# Shaping a nanobody to fit B174

A glutamine, set among prolines and valines, marks a loop of the bacterial protein B174, the target of this nanobody. Every structure and binding change here comes from a model's prediction, and none is measured.

Target: MPVGGKWVKVASADELSNCQVMGVEAMGIPVALYSVDGEVFATADMCSHGKARLSDGYLDELEIECPLHQGTFDIRTGAPVKAPCVVPVQSFPARIENSEVLVFIDE

Starting binder: EVQLVESGGGLVQAGGSLRLFCAASGFTIGSYSMAWLRQAPGKRREWVALIWNDGRTFYADSVKDRFTISRDNAKNTVSLQMNSLKPEDTAIYFCARFGYTGDVLWGQGTQVTVSS

Folding the sequences together gives this model.
Amino acid sequence: MPVGGKWVKVASADELSNCQVMGVEAMGIPVALYSVDGEVFATADMCSHGKARLSDGYLDELEIECPLHQGTFDIRTGAPVKAPCVVPVQSFPARIENSEVLVFIDE
Amino acid sequence: EVQLVESGGGLVQAGGSLRLFCAASGFTIGSYSMAWLRQAPGKRREWVALIWNDGRTFYADSVKDRFTISRDNAKNTVSLQMNSLKPEDTAIYFCARFGYTGDVLWGQGTQVTVSS
């Protein structure tokens, strides 16, 4: 991992597993967490195409739909998949350790 | 003043290679998440390659295994090595910097033309 970043505990693994998608805050940054087939993923929670929370959107397999414009992003990478999304959203490394969800923030 | 300037575009025959460069000024490129995007005539702008500030890289399926994004912190640049070029890769290529909250800084773009 790069120097200057840290792993931040942001949620319990059970809570995320139960809701599949949730908004959290990591070091003041709004982050969306996703749980799919026992794996966790994280992106910035703000849609790149307007003021909307991706955590309020619809998760279909590995794609999160922005509630404002209905475009989608790949939750693993933050890359846009369906129009009108063009600009990626920030992706963050995420993992489960000791039943906690951790997100890596590089500042 | 903060800006990105792309270079290295040009005309190349199919099967050939080009290397694009994106020079950053006014900020340290290694602290930011960066991408290359492209726009062909009459098409939507599309992402090509990403390099996140944590070092992870990702590629669009259409360019995977042919293109490589890399960062040179000493020169404050991001580059895109493009191999096995196809006419379908013809586009204006843009460098972009991402913030955590959706803000994007764009370069002006560099033209790549791949002749058959």

Residues are numbered sequentially along each chain, without an antibody numbering scheme. Each round edits the running best and is compared with it.

## Round 1

Q: Suppose the binder receives arginine 56 to tyrosine and phenylalanine 98 to serine. What happens to its binding?

A: It would probably weaken sharply, so both edits are dropped. Binder Arg56 in CDR2 hydrogen-bonds to target Ser91, while Phe98 in CDR3 covers target Val87 and Pro88. The variant has no reliable placement, and either loss could be responsible.

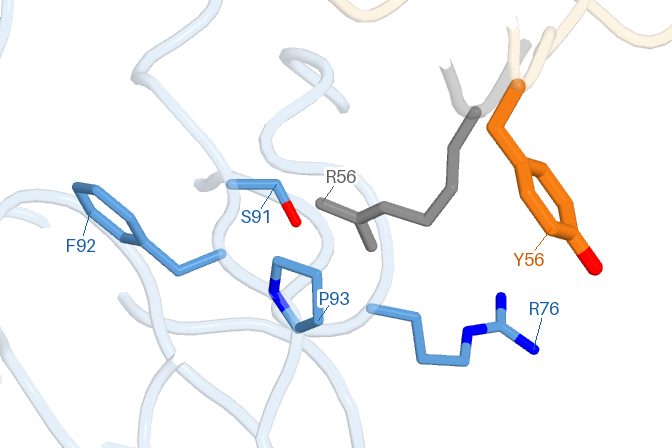
Arginine 56 to tyrosine, overlaid on the earlier pose near target Ser91 and Pro93, with the old side chain gray, the new orange and the target blue. These views use one predicted model apiece and draw its polar contacts as dashes; the discussion ignores those that don't recur across predictions.

## Round 2

Q: Do serine 33 to tyrosine and tyrosine 100 to proline reduce affinity?

A: Yes, predicted affinity falls steeply, and neither is kept. Binder Ser33 in CDR1 hydrogen-bonds to target Gln90, and binder Tyr100 lies against target Ile29, Gln90 and Phe92. No dependable pose emerges; added bulk at 33 or a constrained CDR3 backbone might explain why.

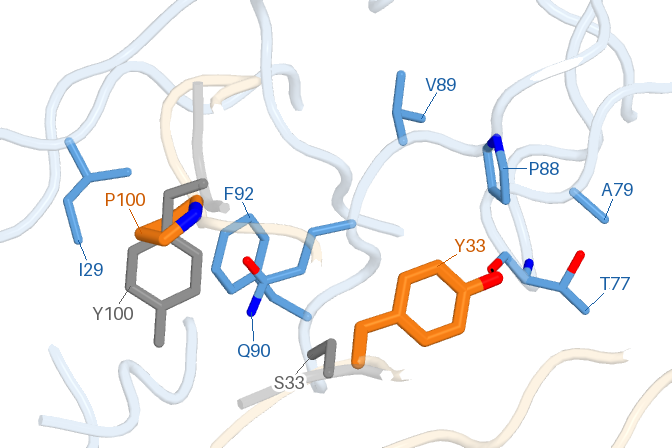
Tyrosine 100 to proline and serine 33 to tyrosine, near target Ile29, Gln90 and Phe92.

## Round 3

Q: Predict the consequence of isoleucine 29 to valine, tryptophan 52 to glutamine and phenylalanine 98 to isoleucine for target engagement.

A: Probably stronger engagement, making this the running best. Binder Trp52 lay across the target loop, hydrogen-bonding to target Thr77's backbone. Gln52 keeps that bond and adds bonds to target Val89 and Ser91, plausibly because its amide both donates and accepts. Binder Ile98 extends its packing to target Val89, while binder position 29 makes no lasting contact either way. No edit earns sole credit.

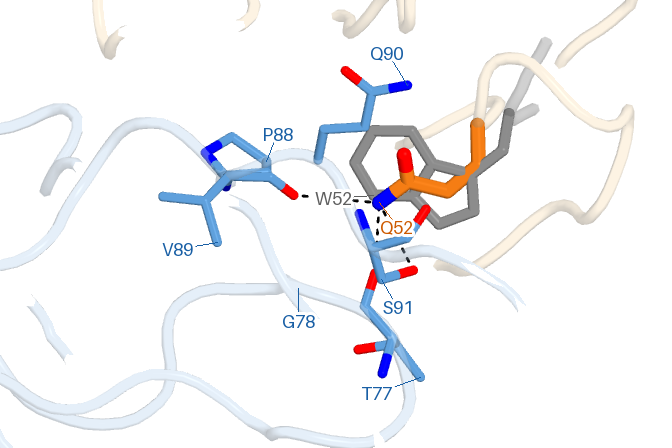
Tryptophan 52 to glutamine, beside target Thr77, Val89 and Ser91.

## Round 4

Q: Suppose we introduce leucine 50 to isoleucine, arginine 56 to tyrosine and tyrosine 100 to phenylalanine. How does binding respond?

A: It would likely weaken greatly, so the running best stands. Binder Leu50 rests on target Pro88, and binder Arg56 bonds to target Arg76's backbone and to Ser91. The new pose is too uncertain to tell whether replacing these or removing Tyr100's hydroxyl matters most.

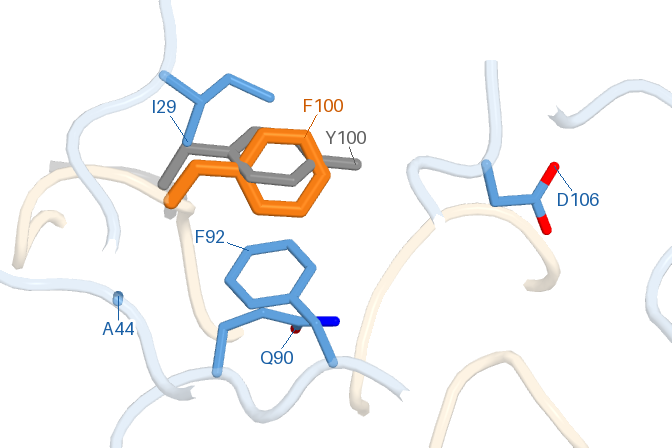
Tyrosine 100 to phenylalanine, near target Ile29, Gln90 and Phe92.

## Round 5

Q: Do arginine 56 to tyrosine and tyrosine 100 to tryptophan lower affinity?

A: Yes, computed affinity drops heavily, and both are discarded. Again the binder has no trustworthy pose. Tyrosine may be unable to reproduce arginine's flexible hydrogen bonding to target Ser91, though tryptophan could also crowd target Ile29 and Phe92.

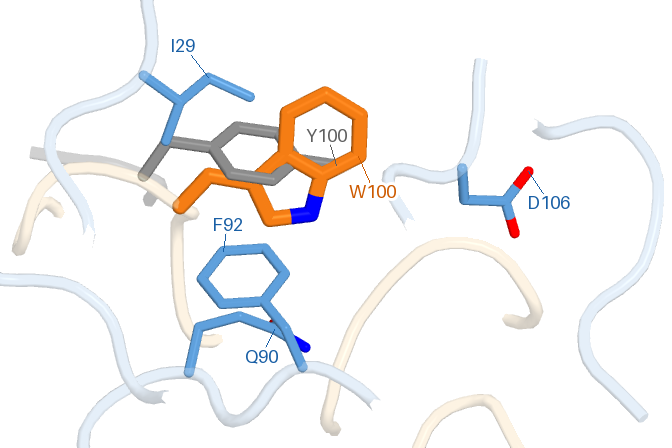
Tyrosine 100 to tryptophan, near target Ile29 and Phe92.

## Round 6

Q: What do you predict for engagement after phenylalanine 58 to glutamine and glycine 102 to tryptophan?

A: Probably much weaker engagement; neither carries forward. Binder position 58 still touches target Thr77. Where binder Gly102 only grazed the target, Trp102 packs against target Met46, Gly50 and Lys51 and forms backbone hydrogen bonds. However, binder Gln52 loses its bonds to the backbone of target Val89 and Ser91, suggesting that the new contacts come at the expense of central ones.

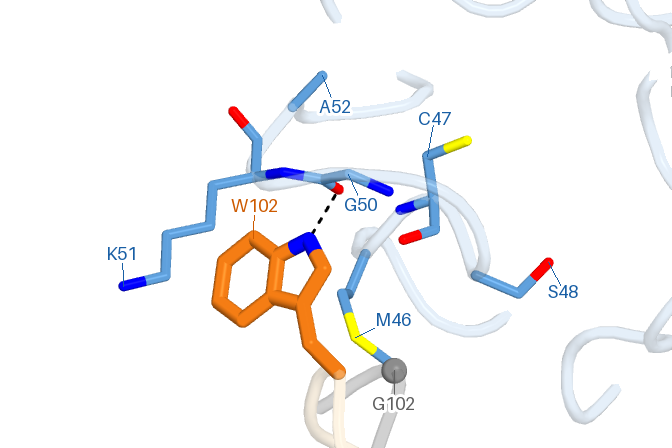
Glycine 102 to tryptophan, beside target Met46, Gly50 and Lys51.

## Round 7

Q: Suppose phenylalanine 58 to tyrosine is introduced alone. What happens to binding?

A: Probably little change at all, so the binder retains Phe58. Either ring rests on target Thr77, and the hydroxyl gains no target partner. A new hydrogen bond between binder Asn53 and target Gln90 brings no clear advantage.

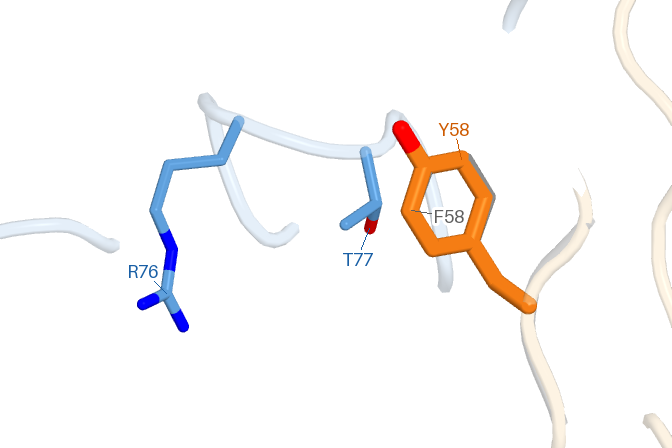
Phenylalanine 58 to tyrosine, beside target Arg76 and Thr77.

## Round 8

Q: Do serine 33 to leucine and glutamine 52 to tyrosine reduce affinity?

A: Yes, modelled affinity decreases, and the edits are set aside. Binder Leu33 packs on target Gln90, which serine only brushed. Binder Tyr52 preserves the backbone bonds to target Thr77 and Val89 but loses those to Ser91, perhaps because a rigid ring cannot serve all these partners.

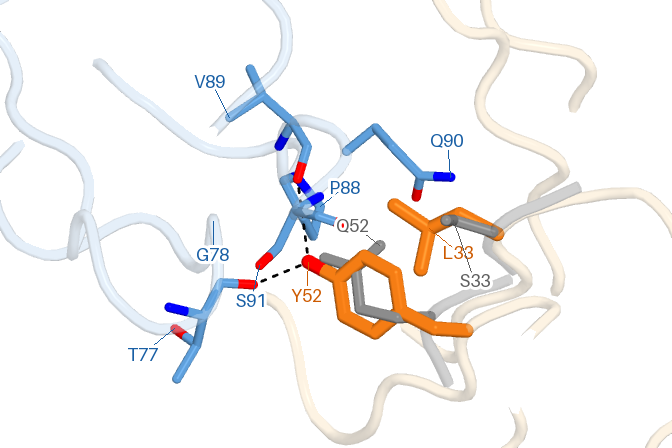
Glutamine 52 to tyrosine and serine 33 to leucine, near target Val89, Gln90 and Ser91.

## Round 9

Q: Predict how isoleucine 98 to tyrosine and tyrosine 100 to leucine affect engagement.

A: Probably stronger engagement, and both join the running best. Binder Tyr98 keeps contact with target Val87, Pro88 and Val89 and also reaches Gln90. Binder Leu100 covers target Ile29, Gln90 and Phe92 as tyrosine did, so this largely nonpolar patch apparently needs no ring. Binder Asn53 also gains a bond to target Gln90. The edits' separate contributions are unresolved.

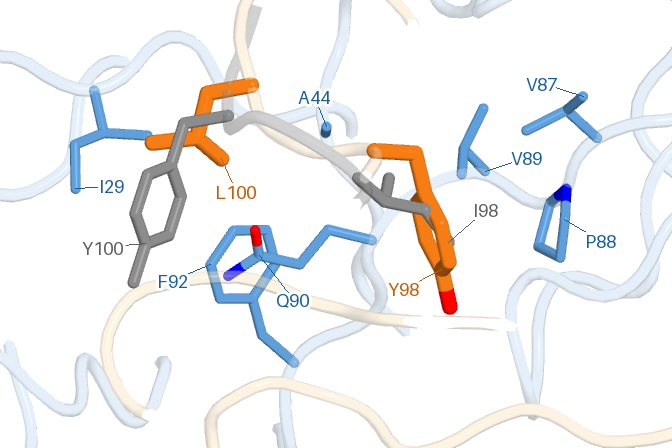
Tyrosine 100 to leucine and isoleucine 98 to tyrosine, near target Ile29, Pro88, Gln90 and Phe92.

## Round 10

Q: Suppose the binder takes glutamine 52 to tryptophan, aspartate 54 to tyrosine and threonine 101 to tyrosine. What becomes of binding?

A: It would probably weaken considerably, so none is adopted. Binder Tyr54 trades target Pro2 for Pro93, and binder Tyr101 reaches target Ile29 and Pro30. Binder Trp52 keeps its bond to target Thr77 but forfeits those to Val89 and Ser91, a loss the added rings seem unable to offset.

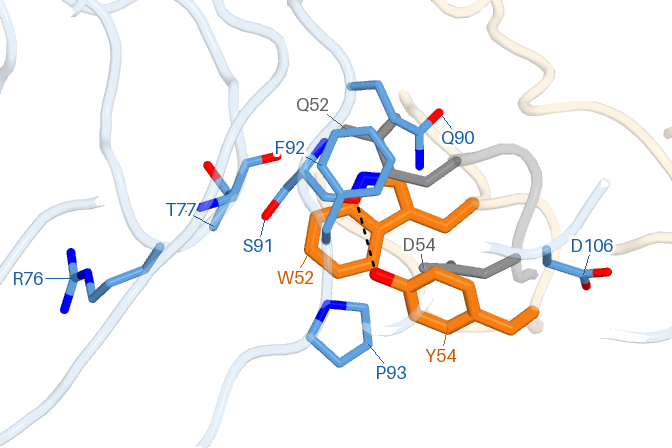
Glutamine 52 to tryptophan and aspartate 54 to tyrosine, near target Thr77, Ser91 and Pro93.

## Round 11

Q: Do arginine 56 to glycine and leucine 100 to valine cost affinity?

A: Yes, a large drop is predicted, and the running best is unchanged. The model cannot place this variant with confidence. Glycine removes the side chain that bonds to target Ser91, and valine may be too short to span target Ile29 and Phe92.

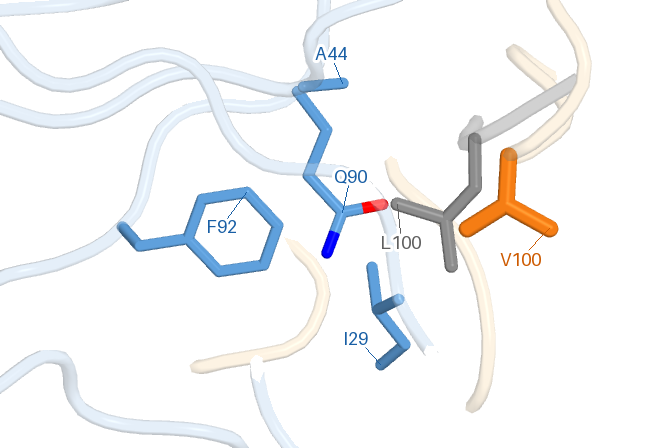
Leucine 100 to valine, overlaid on the earlier pose near target Ile29 and Phe92.

## Round 12

Q: Predict the effect on engagement of phenylalanine 58 to valine, tyrosine 98 to phenylalanine and leucine 100 to tyrosine.

A: Probably far weaker engagement; all are dropped. Binder Val58 still meets target Thr77, and binder Tyr100 adds a bond to target Asp106's backbone. But binder Phe98 loses target Val89 and Gln90, and Gln52 loses its bond to that valine, hinting at a looser fit along the loop.

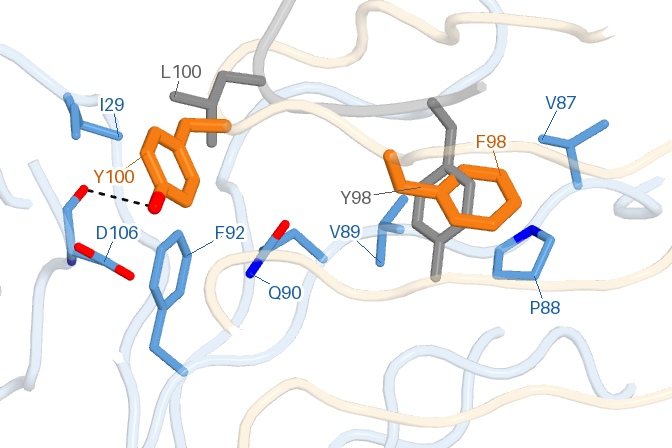
Leucine 100 to tyrosine and tyrosine 98 to phenylalanine, near target Val89, Gln90 and Asp106.

## Round 13

Q: Suppose glycine 99 to serine is the only edit. What happens to binding?

A: It would likely improve, and Ser99 enters the running best. Binder Gly99 skims target Ala44 and Gln90, while serine makes no persistent contact, so its own contacts do not explain the gain. Being less flexible, it might steady CDR3.

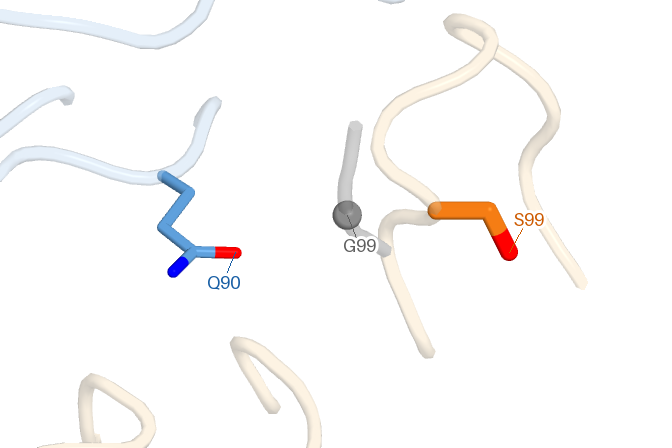
Glycine 99 to serine, near target Gln90.

## Round 14

Q: Does tyrosine 98 to phenylalanine reduce affinity?

A: Yes, affinity is expected to decrease, so tyrosine stays. In the running best, binder Tyr98 now touches target Ala44, Ser48, Val89 and Gln90 and hydrogen-bonds to target Met46's backbone. Phenylalanine lies along target Val87 through Gln90, losing that bond along with Ala44 and Ser48. Only a hydroxyl differs, so it plausibly anchors the ring.

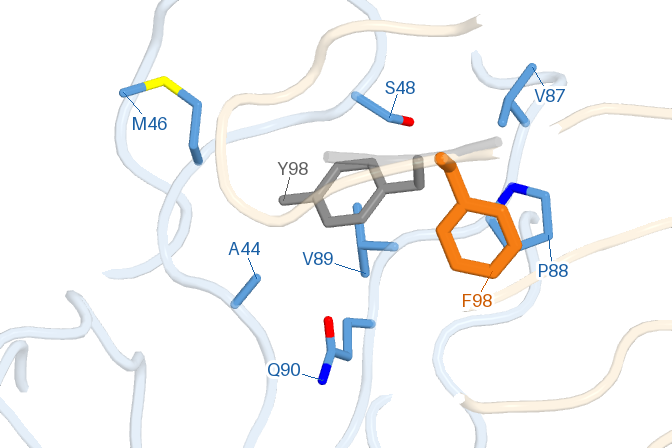
Tyrosine 98 to phenylalanine, near target Ala44, Met46, Ser48 and Val89.

## Round 15

Q: Predict the consequence for engagement of glutamine 52 to tryptophan with tyrosine 98 to phenylalanine.

A: Probably much weaker engagement, and neither is retained. Binder Phe98 touches only target Val87 and Pro88. Binder Trp52 packs broadly but gives up the hydrogen bonds to target Val89 and Ser91. The decline exceeds that for Phe98 alone, suggesting that packing is a poor substitute for glutamine's bonds.

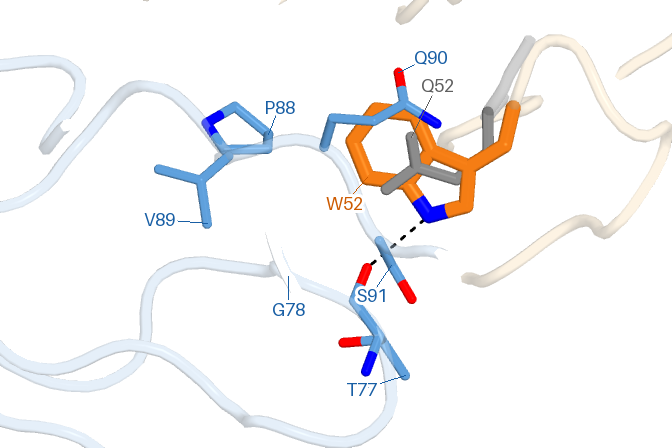
Glutamine 52 to tryptophan, beside target Thr77, Val89 and Ser91.

## Round 16

Q: Suppose we make serine 33 to alanine, arginine 56 to tyrosine and tyrosine 98 to histidine. How does binding fare?

A: It would probably weaken markedly, leaving the running best in place. These edits alter the binder residues meeting target Gln90, Ser91 and Met46, respectively. With no credible pose, their effects cannot be separated.

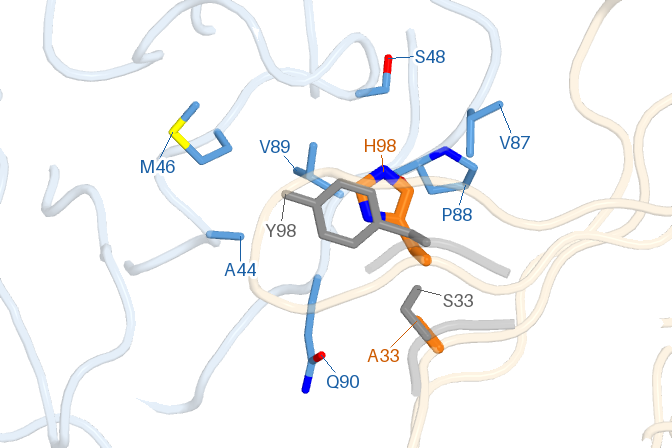
Tyrosine 98 to histidine and serine 33 to alanine, near target Met46 and Gln90.

## Round 17

Q: Do leucine 50 to phenylalanine, glutamine 52 to histidine and glycine 102 to tyrosine reduce affinity?

A: Yes, predicted affinity falls sharply, and none is kept. Rings replace the binder's leucine on target Ala79 and Pro88, its hydrogen-bonding glutamine, and its glycine near target Met46. Crowding is possible, but the placement is too uncertain to show it.

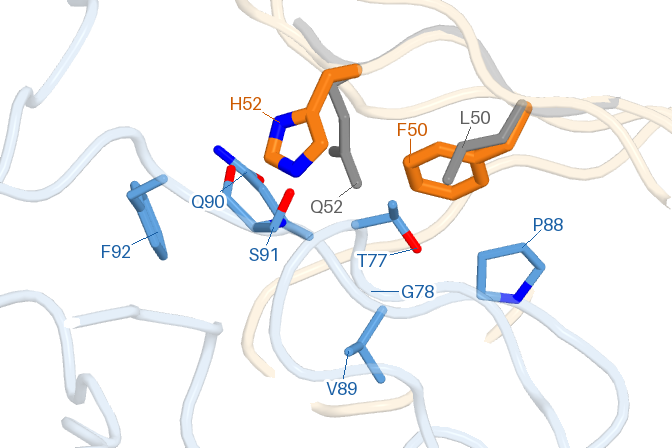
Glutamine 52 to histidine and leucine 50 to phenylalanine, overlaid on the earlier pose near target Thr77, Pro88 and Ser91.

## What this target wants

The overall best, from round 13, carries Val29, Gln52, Tyr98, Ser99 and Leu100. It has a confidently modelled interface and is predicted to bind far better than the start.

Final binder: EVQLVESGGGLVQAGGSLRLFCAASGFTVGSYSMAWLRQAPGKRREWVALIQNDGRTFYADSVKDRFTISRDNAKNTVSLQMNSLKPEDTAIYFCARYSLTGDVLWGQGTQVTVSS

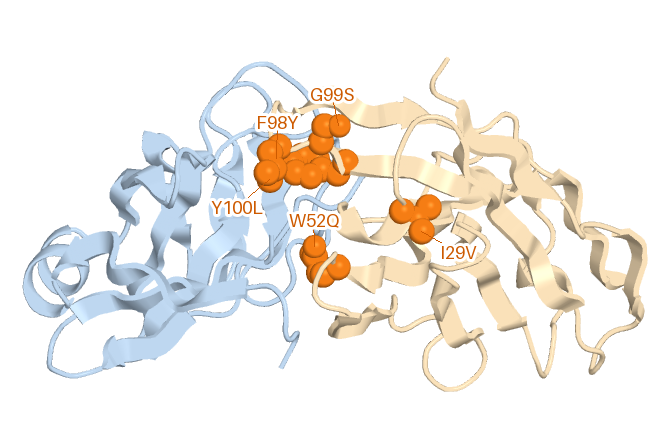
The final complex, with the target pale blue, the binder pale orange and side chains that differ from the start as orange spheres.

The predictions favor flexible polar side chains in CDR2: binder Gln52 to bond with the backbone of target Thr77, Val89 and Ser91, and binder Arg56 to hold target Ser91. Every variant lacking that arginine loses a reliable pose, although each carries other edits too.

In CDR3 they favor tyrosine at 98, which combines packing with a bond to target Met46, serine at 99, and a hydrophobic side chain such as leucine at 100, against target Ile29 and Gln90. Binder Leu37, Trp47 and Leu50 supply nonpolar cover for target Ala79, Pro80 and Val86 through Pro88, while phenylalanine and tyrosine serve about equally at binder position 58.

The predictions argue against removing the hydroxyl at 98 and, less directly, against rings at 52 or bulk at 33 and 102. Extra peripheral contacts appear to be a poor trade for the hydrogen bonds on either side of target Gln90.